The binder covers a mostly helical surface of an ImmA/IrrE family metallo-endopeptidase from Bacillales, where aromatic and charged side chains lie beside a stretch of loop. None of these binders has been made or assayed, so all structures and outcomes are computed.

Target sequence: MFHSTIRQIVNEAYKKRNICSLNDLSLETLSRRFMIDLDYSYSQTSSLQVGHYKLISLDKRIPSHYQRWDFFHELGHILLHNIDQKKALKGVSFFMELQAYRFALHASMPYFLIKKFCEVTPYTLSYVFNIPIFFAERRMEQIKTHITIKGGKII

Starting binder, a three-helix miniprotein: MSEEEVEEIYSNVENESEEEIEDMLEDTKKDLVFALEEVIEFLEDSDDSDSDSDIKEEYKEIFIYIVDRLKIQMFLIMVYEEILRRKREEK

Structure prediction before any mutation:
């Protein structure tokens, strides 16, 4: 249920901003088209939204494919959540993290590009999209659930 | 985390001064403590509030993600300590 909603949000956000190719998924292009300032620091990744101003500060200490995952995770918070300076109930905080996590799976490895692959495995997803294998494995699980249309038997 | 990923961490930080590495090590230890406290809160919430099978699976998924992120903090700490050991031996 939440998968289809988040998938639609990702698809609409990308379509609105002409994100339609693998080259469009570079962090430079994404930050520019989403109008988000991108910064790198020696601290944990974070994001800030004040009025119309948006910033993602990526942790430059960690491997680049983890930095790339962090970008999509923070993008999820920016698009799905109006950052409340005071935290809501604990259940809402967990729900927001789950939403951002699922947003990042869809946004970093979007289906409209995956459907063009000759071979879909966690390794090809990780390699092509430059995302840690851990998250590519999770994306593959989402795709398996979704592919009941094809029966899951196509190699 | 792979050897290549650990080596990438080294290359990202190894040229910083000893004082900067010490500061980053201390900050990363604090970050790890905060992350562990969040894991504890997550486990307390998942135990009390929701036992629906769909919600349990969502809790498992996000829990695994949180643990994977904790490992990064641990690897950062390990790299910083090794860098400091090497810099002190060069003197």
């Amino acid at each position: 249920m939440f998968h289809s909603t988040i998938r639609q949000i990702v698809n609409e956000a990308y379509k609105k901003r002409n994100i339609c190719s693998l080259n469009d998924l570079s962090l430079e292009t994404l930050s520019r088209r989403f109008m988000i300032d991108l910064d790198y620091s020696y601290s944990q990744t974070s994001s800030l939204q004040v009025g119309h101003y948006k910033l993602i500060s990526l942790d430059k200490r960690i491997p680049s494919h983890y930095q790339r995952w962090d970008f999509f995770h923070e993008l999820g918070h920016i698009l799905l959540h109006n950052i409340d300076q005071k935290k809501a109930l604990k259940g809402v905080s967990f729900f927001m993290e789950l939403q951002a996590y699922r947003f990042a799976l869809h946004a970093s490895m979007p289906y409209f590009l995956i459907k063009k692959f000759c071979e879909v495995t966690p390794y090809t997803l990780s390699y092509v999209f430059n995302i840690p294998i851990f998250f590519a494995e999770r994306r593959m699980e989402q795709i398996k659930t979704h592919i009941t249309i094809k029966g899951g038997k196509i190699i | 985390m792979s050897e290549e990923e650990v080596e990438e961490i080294y290359s990202n930080v190894e040229n910083e001064s000893e004082e900067e590495i010490e500061d980053m090590l201390e900050d990363t230890k604090k970050d790890l403590v905060f992350a562990l406290e969040e894991v504890i809160e997550f486990l307390e919430d998942s135990d009390d509030s929701d036992s629906d099978s769909d919600i349990k699976e969502e809790y498992k998924e996000i829990f695994i993600y949180i643990v994977d992120r904790l490992k990064i903090q641990m690897f950062l700490i390990m790299v910083y300590e090794e860098i400091l050991r090497r810099k002190r031996e060069e003197k």

Each design changes the binder and is compared with the parent, the best version so far.

## Design 1

What happens when the binder's loop residue Glu16 changes to Tyr and Asp68, in helix 3, to Asn?

Result: The modelled interface deteriorates sharply. In the parent, Glu16 hydrogen-bonds to the target's Tyr42 and Asp68 touches its Phe134. The variant cannot be placed reliably, leaving the cause unclear.

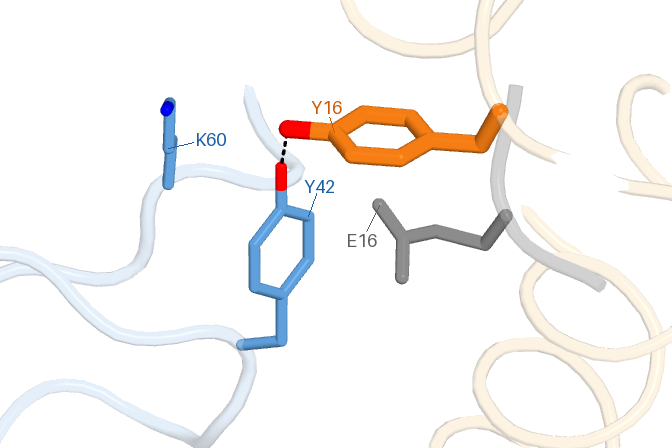
Glu16 to Tyr, with the old side chain gray, the new one orange, and target Tyr42 and Lys60 blue. Throughout, dashed lines are the polar contacts of just the one model drawn; the description keeps to bonds found in a majority of the models.

## Design 2

How does the binder fare with Ile9 to Gln in helix 1 and Ile64 to Ser in helix 3?

Result: Predicted affinity is far lower. The isoleucines cover the target's Pro63 and Phe134, respectively, in the parent. Polar replacements plausibly suit these rings poorly, but no dependable pose emerges to confirm it.

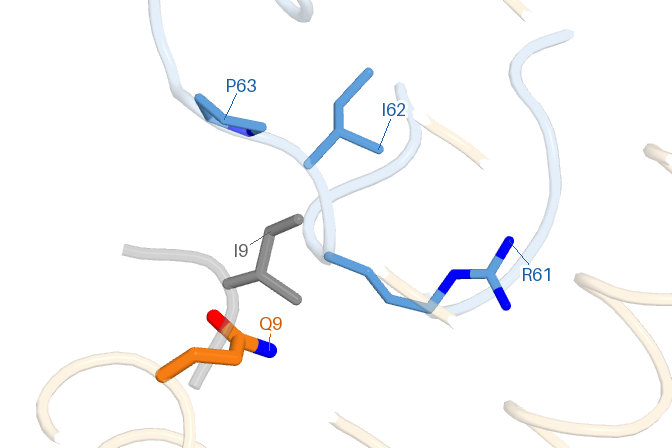
Ile9 to Gln, overlaid on the parent's pose, near target Arg61, Ile62 and Pro63.

## Design 3

What does Ile62 to Met do in the binder's helix 3?

Result: The change is predicted to be harmless, with no clear gain. Met keeps the contacts with target Phe94, Glu97 and Leu98 and also reaches Tyr101, while binder Tyr80 loses its hydrogen bond to target Arg61. The parent stays.

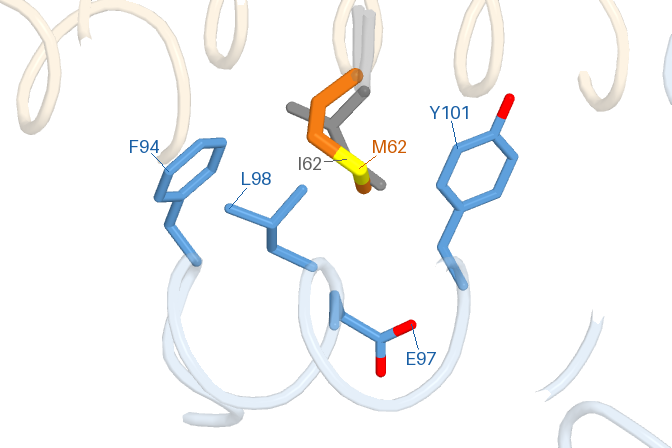
Ile62 to Met beside target Phe94, Glu97, Leu98 and Tyr101.

## Design 4

What follows from Asp68 to Phe in helix 3?

Result: There is a large predicted gain, and this design becomes the parent. Asp touches only the target's Phe134, whereas Phe nestles against Tyr66, Phe134 and Phe135. A ring probably suits this aromatic cluster better than a carboxylate, which is costly to shield from water. Binder Glu5 also gains a hydrogen bond to target Tyr66, though binder Arg69 loses its salt bridge to Asp70.

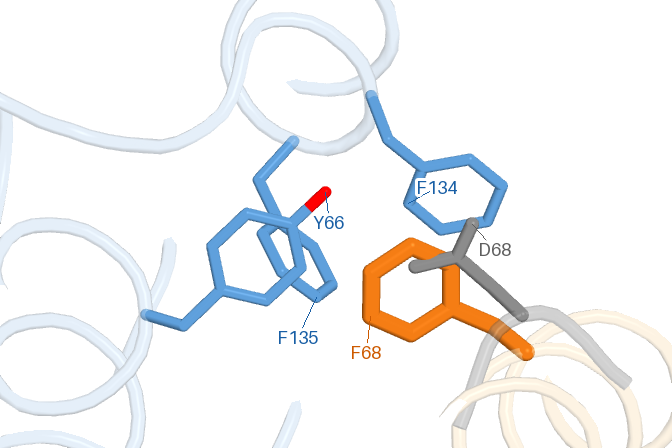
Asp68 to Phe among target Tyr66, Phe134 and Phe135.

## Design 5

How do Glu5 to Phe in helix 1 and Asp31 to His in helix 2 affect the interface?

Result: The pair is predicted to be harmful. Phe5 still touches target Pro63 and Tyr66 but cannot make glutamate's hydrogen bonds to His65 and Tyr66. Binder Glu8 and Ile9 lose contacts too. His31 adds a hydrogen bond to target Gln44, so loosening along helix 1 is the likelier, though unproven, cause.

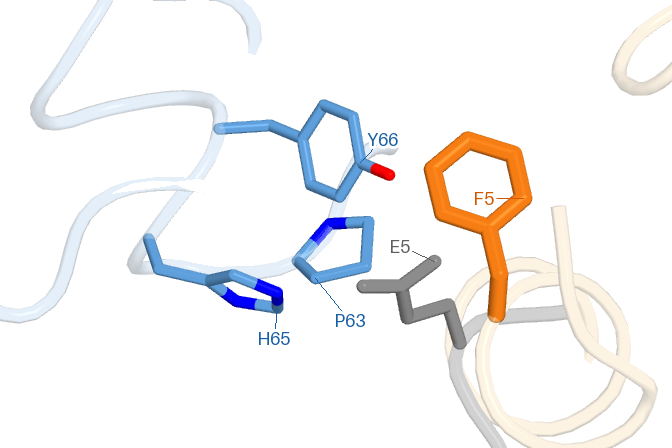
Glu5 to Phe near target Pro63, His65 and Tyr66.

## Design 6

What if the binder's helix 3 takes Glu58 to Gln and Ile62 to Thr?

Result: Predicted affinity is about the same, and neither change is kept. Gln58 stays against target Leu98 but forfeits the salt bridge to Arg102. The smaller Thr62 touches target Phe94 instead of Glu97 and Leu98, suggesting some latitude here.

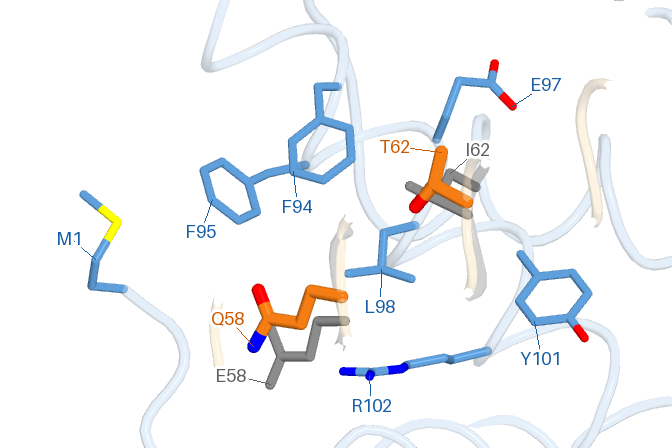
Ile62 to Thr and Glu58 to Gln, with target residues including Phe94, Glu97, Leu98 and Arg102.

## Design 7

What comes of Glu41 to Met in helix 2 with Glu58 to Val in helix 3?

Result: Both together are predicted to be tolerated, without displacing the parent. Met41 retains target Phe94 but leaves Lys90, and Val58 retains Leu98. The salt bridge from position 58 to target Arg102 again appears dispensable.

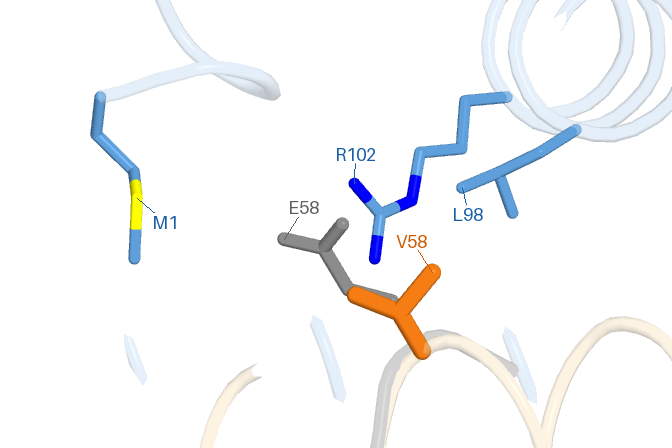
Glu58 to Val near target Leu98 and Arg102.

## Design 8

Does Ile72 to Leu in helix 3 make a difference?

Result: The modelled interface deteriorates. Leu keeps the contact with target Tyr66 and adds target Ile62, while binder Tyr65 slips off target Trp69. These contacts do not clearly explain the decline, though isoleucine's branching near the backbone may fit better.

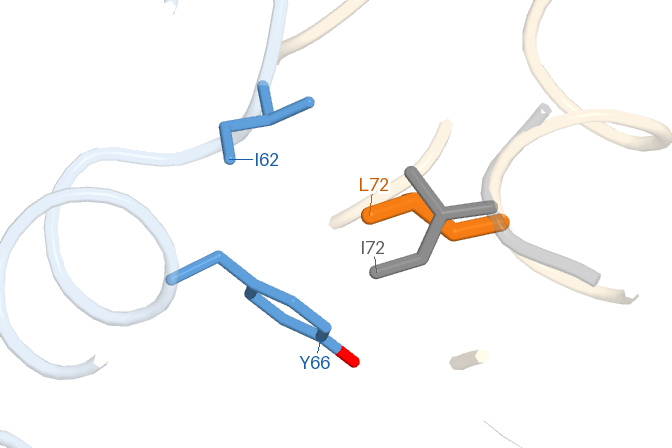
Ile72 to Leu beside target Ile62 and Tyr66.

## Design 9

What is the effect of Glu5 to Met in helix 1 plus Asp45 to Leu in helix 2?

Result: This brings a predicted loss. Leu45 adds target Gly91 to its Phe94 contact, but Met5 gives up the hydrogen bonds to target His65 and Tyr66. Binder Glu8 and Ile9 again lose contacts. Position 5 seems to need polarity, although neither of its replacements appears alone.

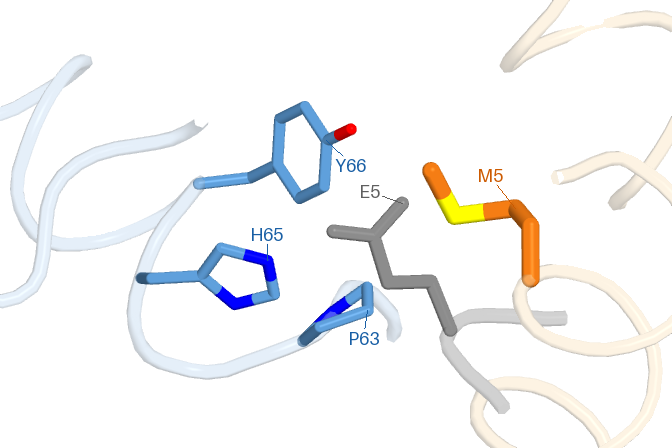
Glu5 to Met near target Pro63, His65 and Tyr66.

## Design 10

What happens with Met1 to Gly at the binder's N-terminus and Arg69 to Lys in helix 3?

Result: The combination is predicted to be severely damaging. In this model of the parent, Met1 rests on target Tyr66 and Arg69 forms a salt bridge with target Glu97. Neither replacement holds a lasting contact. Gly has no side chain to pack, and Lys lacks arginine's broad hydrogen-bonding tip, so either could be responsible.

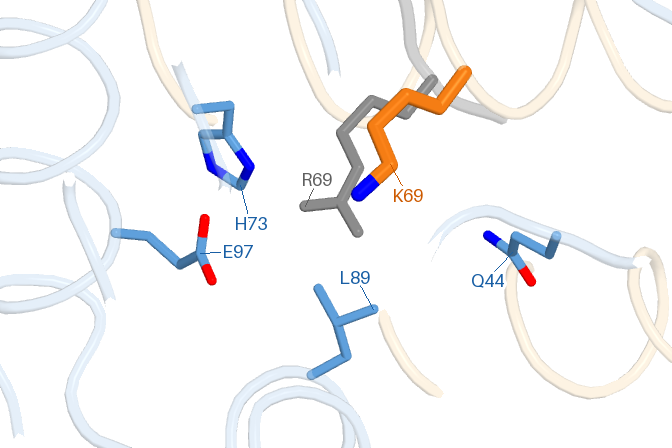
Arg69 to Lys, with target Gln44, His73, Leu89 and Glu97.

## Design 11

How does Asp31 to Asn in helix 2 play out?

Result: The modelled interface is essentially unchanged, so the parent stands. Both side chains lie against the target's neutral Gln44, where a negative charge seems unnecessary.

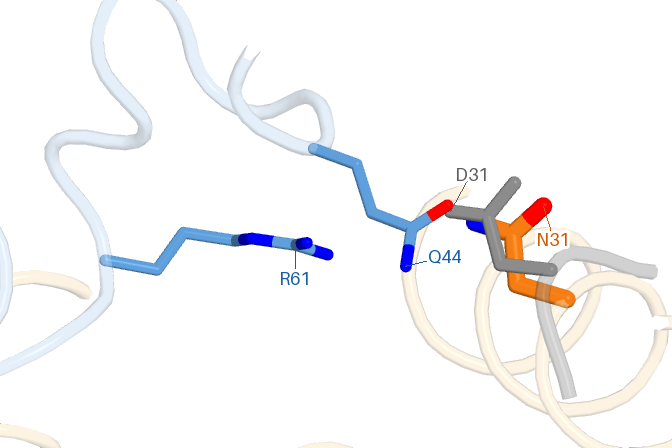
Asp31 to Asn near target Gln44 and Arg61.

## Design 12

What do Ile62 to Met and Leu76 to Met do together in the binder's helix 3?

Result: Predicted affinity is higher, and both changes join Phe68 in the new parent. Met62 adds target Phe94 to the Glu97 and Leu98 contacts, while Met76 touches target Arg61 and Ile62, as Leu did. Flexible methionines may settle more snugly here. Met62 alone made little difference on the earlier parent, but Met76 is never isolated, so the credit belongs to the pair.

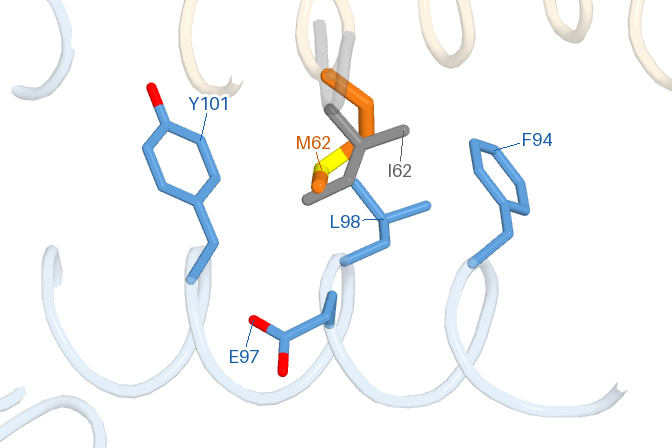
Ile62 to Met with target Phe94, Glu97, Leu98 and Tyr101.

## Design 13

What follows from Glu8 to Asp in helix 1 and Glu16 to Asp in the adjoining loop?

Result: The predicted loss is large. Asp8 still touches target Pro63 but misses the hydrogen bond to the Ser64 backbone. Asp16 only grazes target Tyr42, losing its hydrogen bond as well. Both keep their charge, so shorter reach is the probable problem at one or both sites.

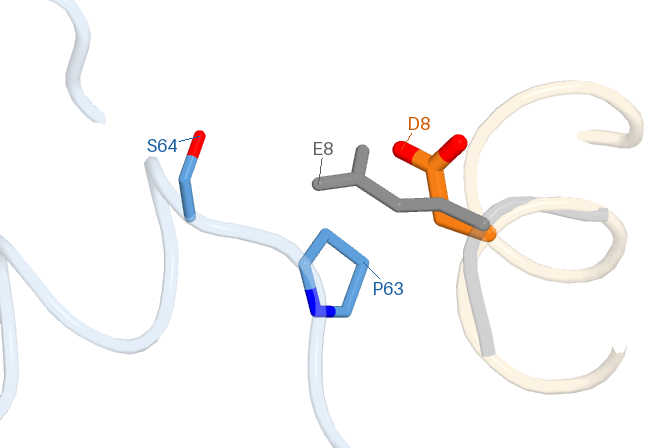
Glu8 to Asp beside target Pro63 and Ser64.

## Design 14

And what about Glu16 to Gln in that loop?

Result: Predicted affinity holds level, and the change is not kept. Gln matches glutamate's length and preserves both packing and hydrogen bonding with target Tyr42. Reach and a polar tip appear to matter more than charge.

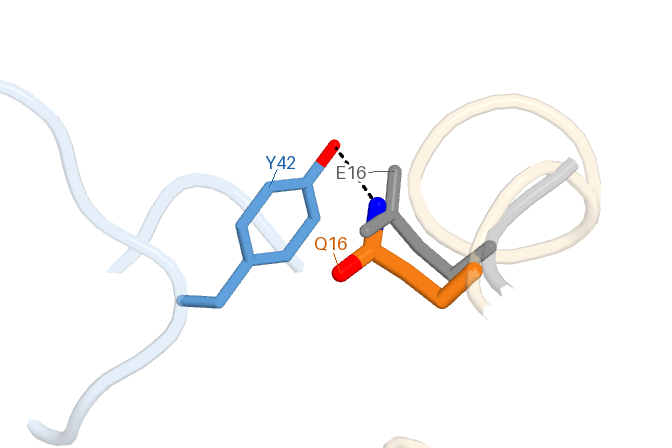
Glu16 to Gln beside target Tyr42.

## Design 15

How does the binder's helix 2 respond to Asp31 to Asn and Phe42 to Thr?

Result: The pair is predicted to be neutral and is left behind. Asn31 hydrogen-bonds to target Gln44, which Asp only brushes in this parent. Thr42 loses the ring's contact with target Phe94, so that contact is either minor or compensated.

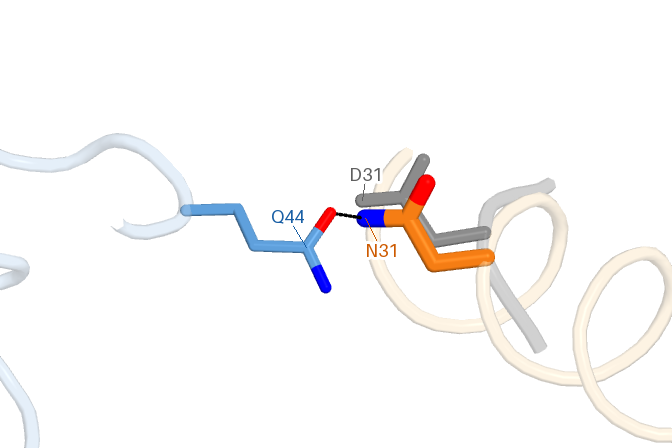
Asp31 to Asn beside target Gln44.

## Design 16

What happens when Glu16 to Gln in the loop accompanies Asp31 to Asn in helix 2?

Result: The modelled interface neither improves nor deteriorates, and the parent remains. Gln16 maintains the hydrogen bond to target Tyr42, and Asn31 gains one to target Gln44 without evident benefit.

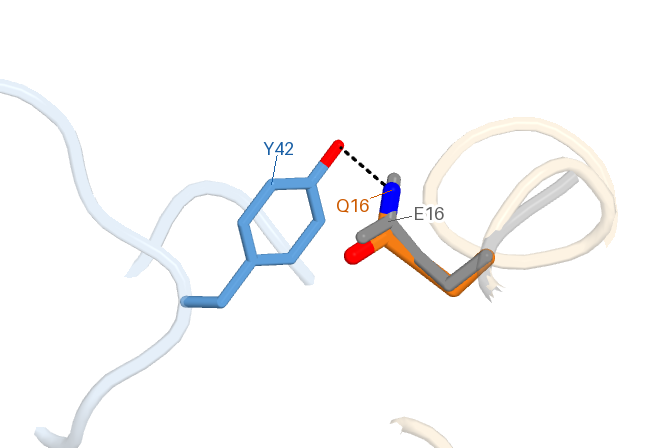
Glu16 to Gln with target Tyr42.

## What the target wants

The best binder overall is design 12, carrying Asp68 to Phe, Ile62 to Met and Leu76 to Met. Its interface is confidently modelled, and its predicted affinity is far higher than at the start.

Final sequence: MSEEEVEEIYSNVENESEEEIEDMLEDTKKDLVFALEEVIEFLEDSDDSDSDSDIKEEYKEMFIYIVFRLKIQMFMIMVYEEILRRKREEK

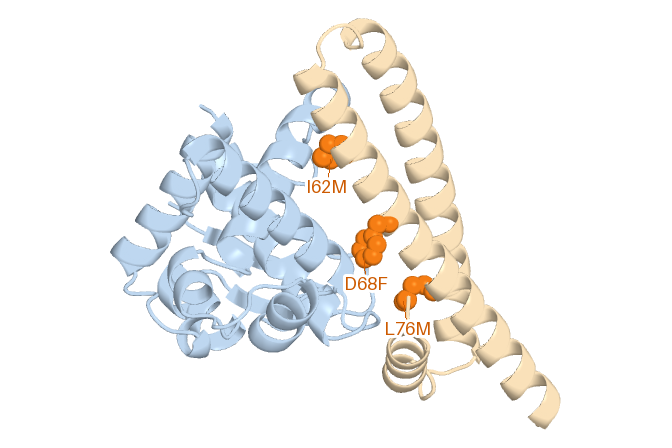
The final complex, with the target pale blue, the binder pale orange, and side chains that differ from the start as orange spheres.

The predictions favor a largely nonpolar face on the binder's helix 3, above all Phe68 against the target's Tyr66, Phe134 and Phe135. They prefer Ile to Leu at binder position 72, and favor methionines together at 62 and 76. Binder Tyr65, never varied, lies against target Tyr101 and Phe135.

Along the target's stretch from Lys60 to Tyr66, the models favor retaining the hydrogen bonds of binder Glu5 and Glu8. Binder Asn12, also never varied, bonds to the backbone there. Position 16 suits Glu or Gln, both long enough to reach target Tyr42. Binder Met1, Ile9, Ile64 and Arg69, whose acidic partner varies between models, are worth keeping, although the evidence comes from paired changes.

Binder positions 31, 41, 42 and 58 look more forgiving. The predictions caution against hydrophobic residues at position 5, shortening the glutamates at 8 and 16, and making positions 9 and 64 polar together.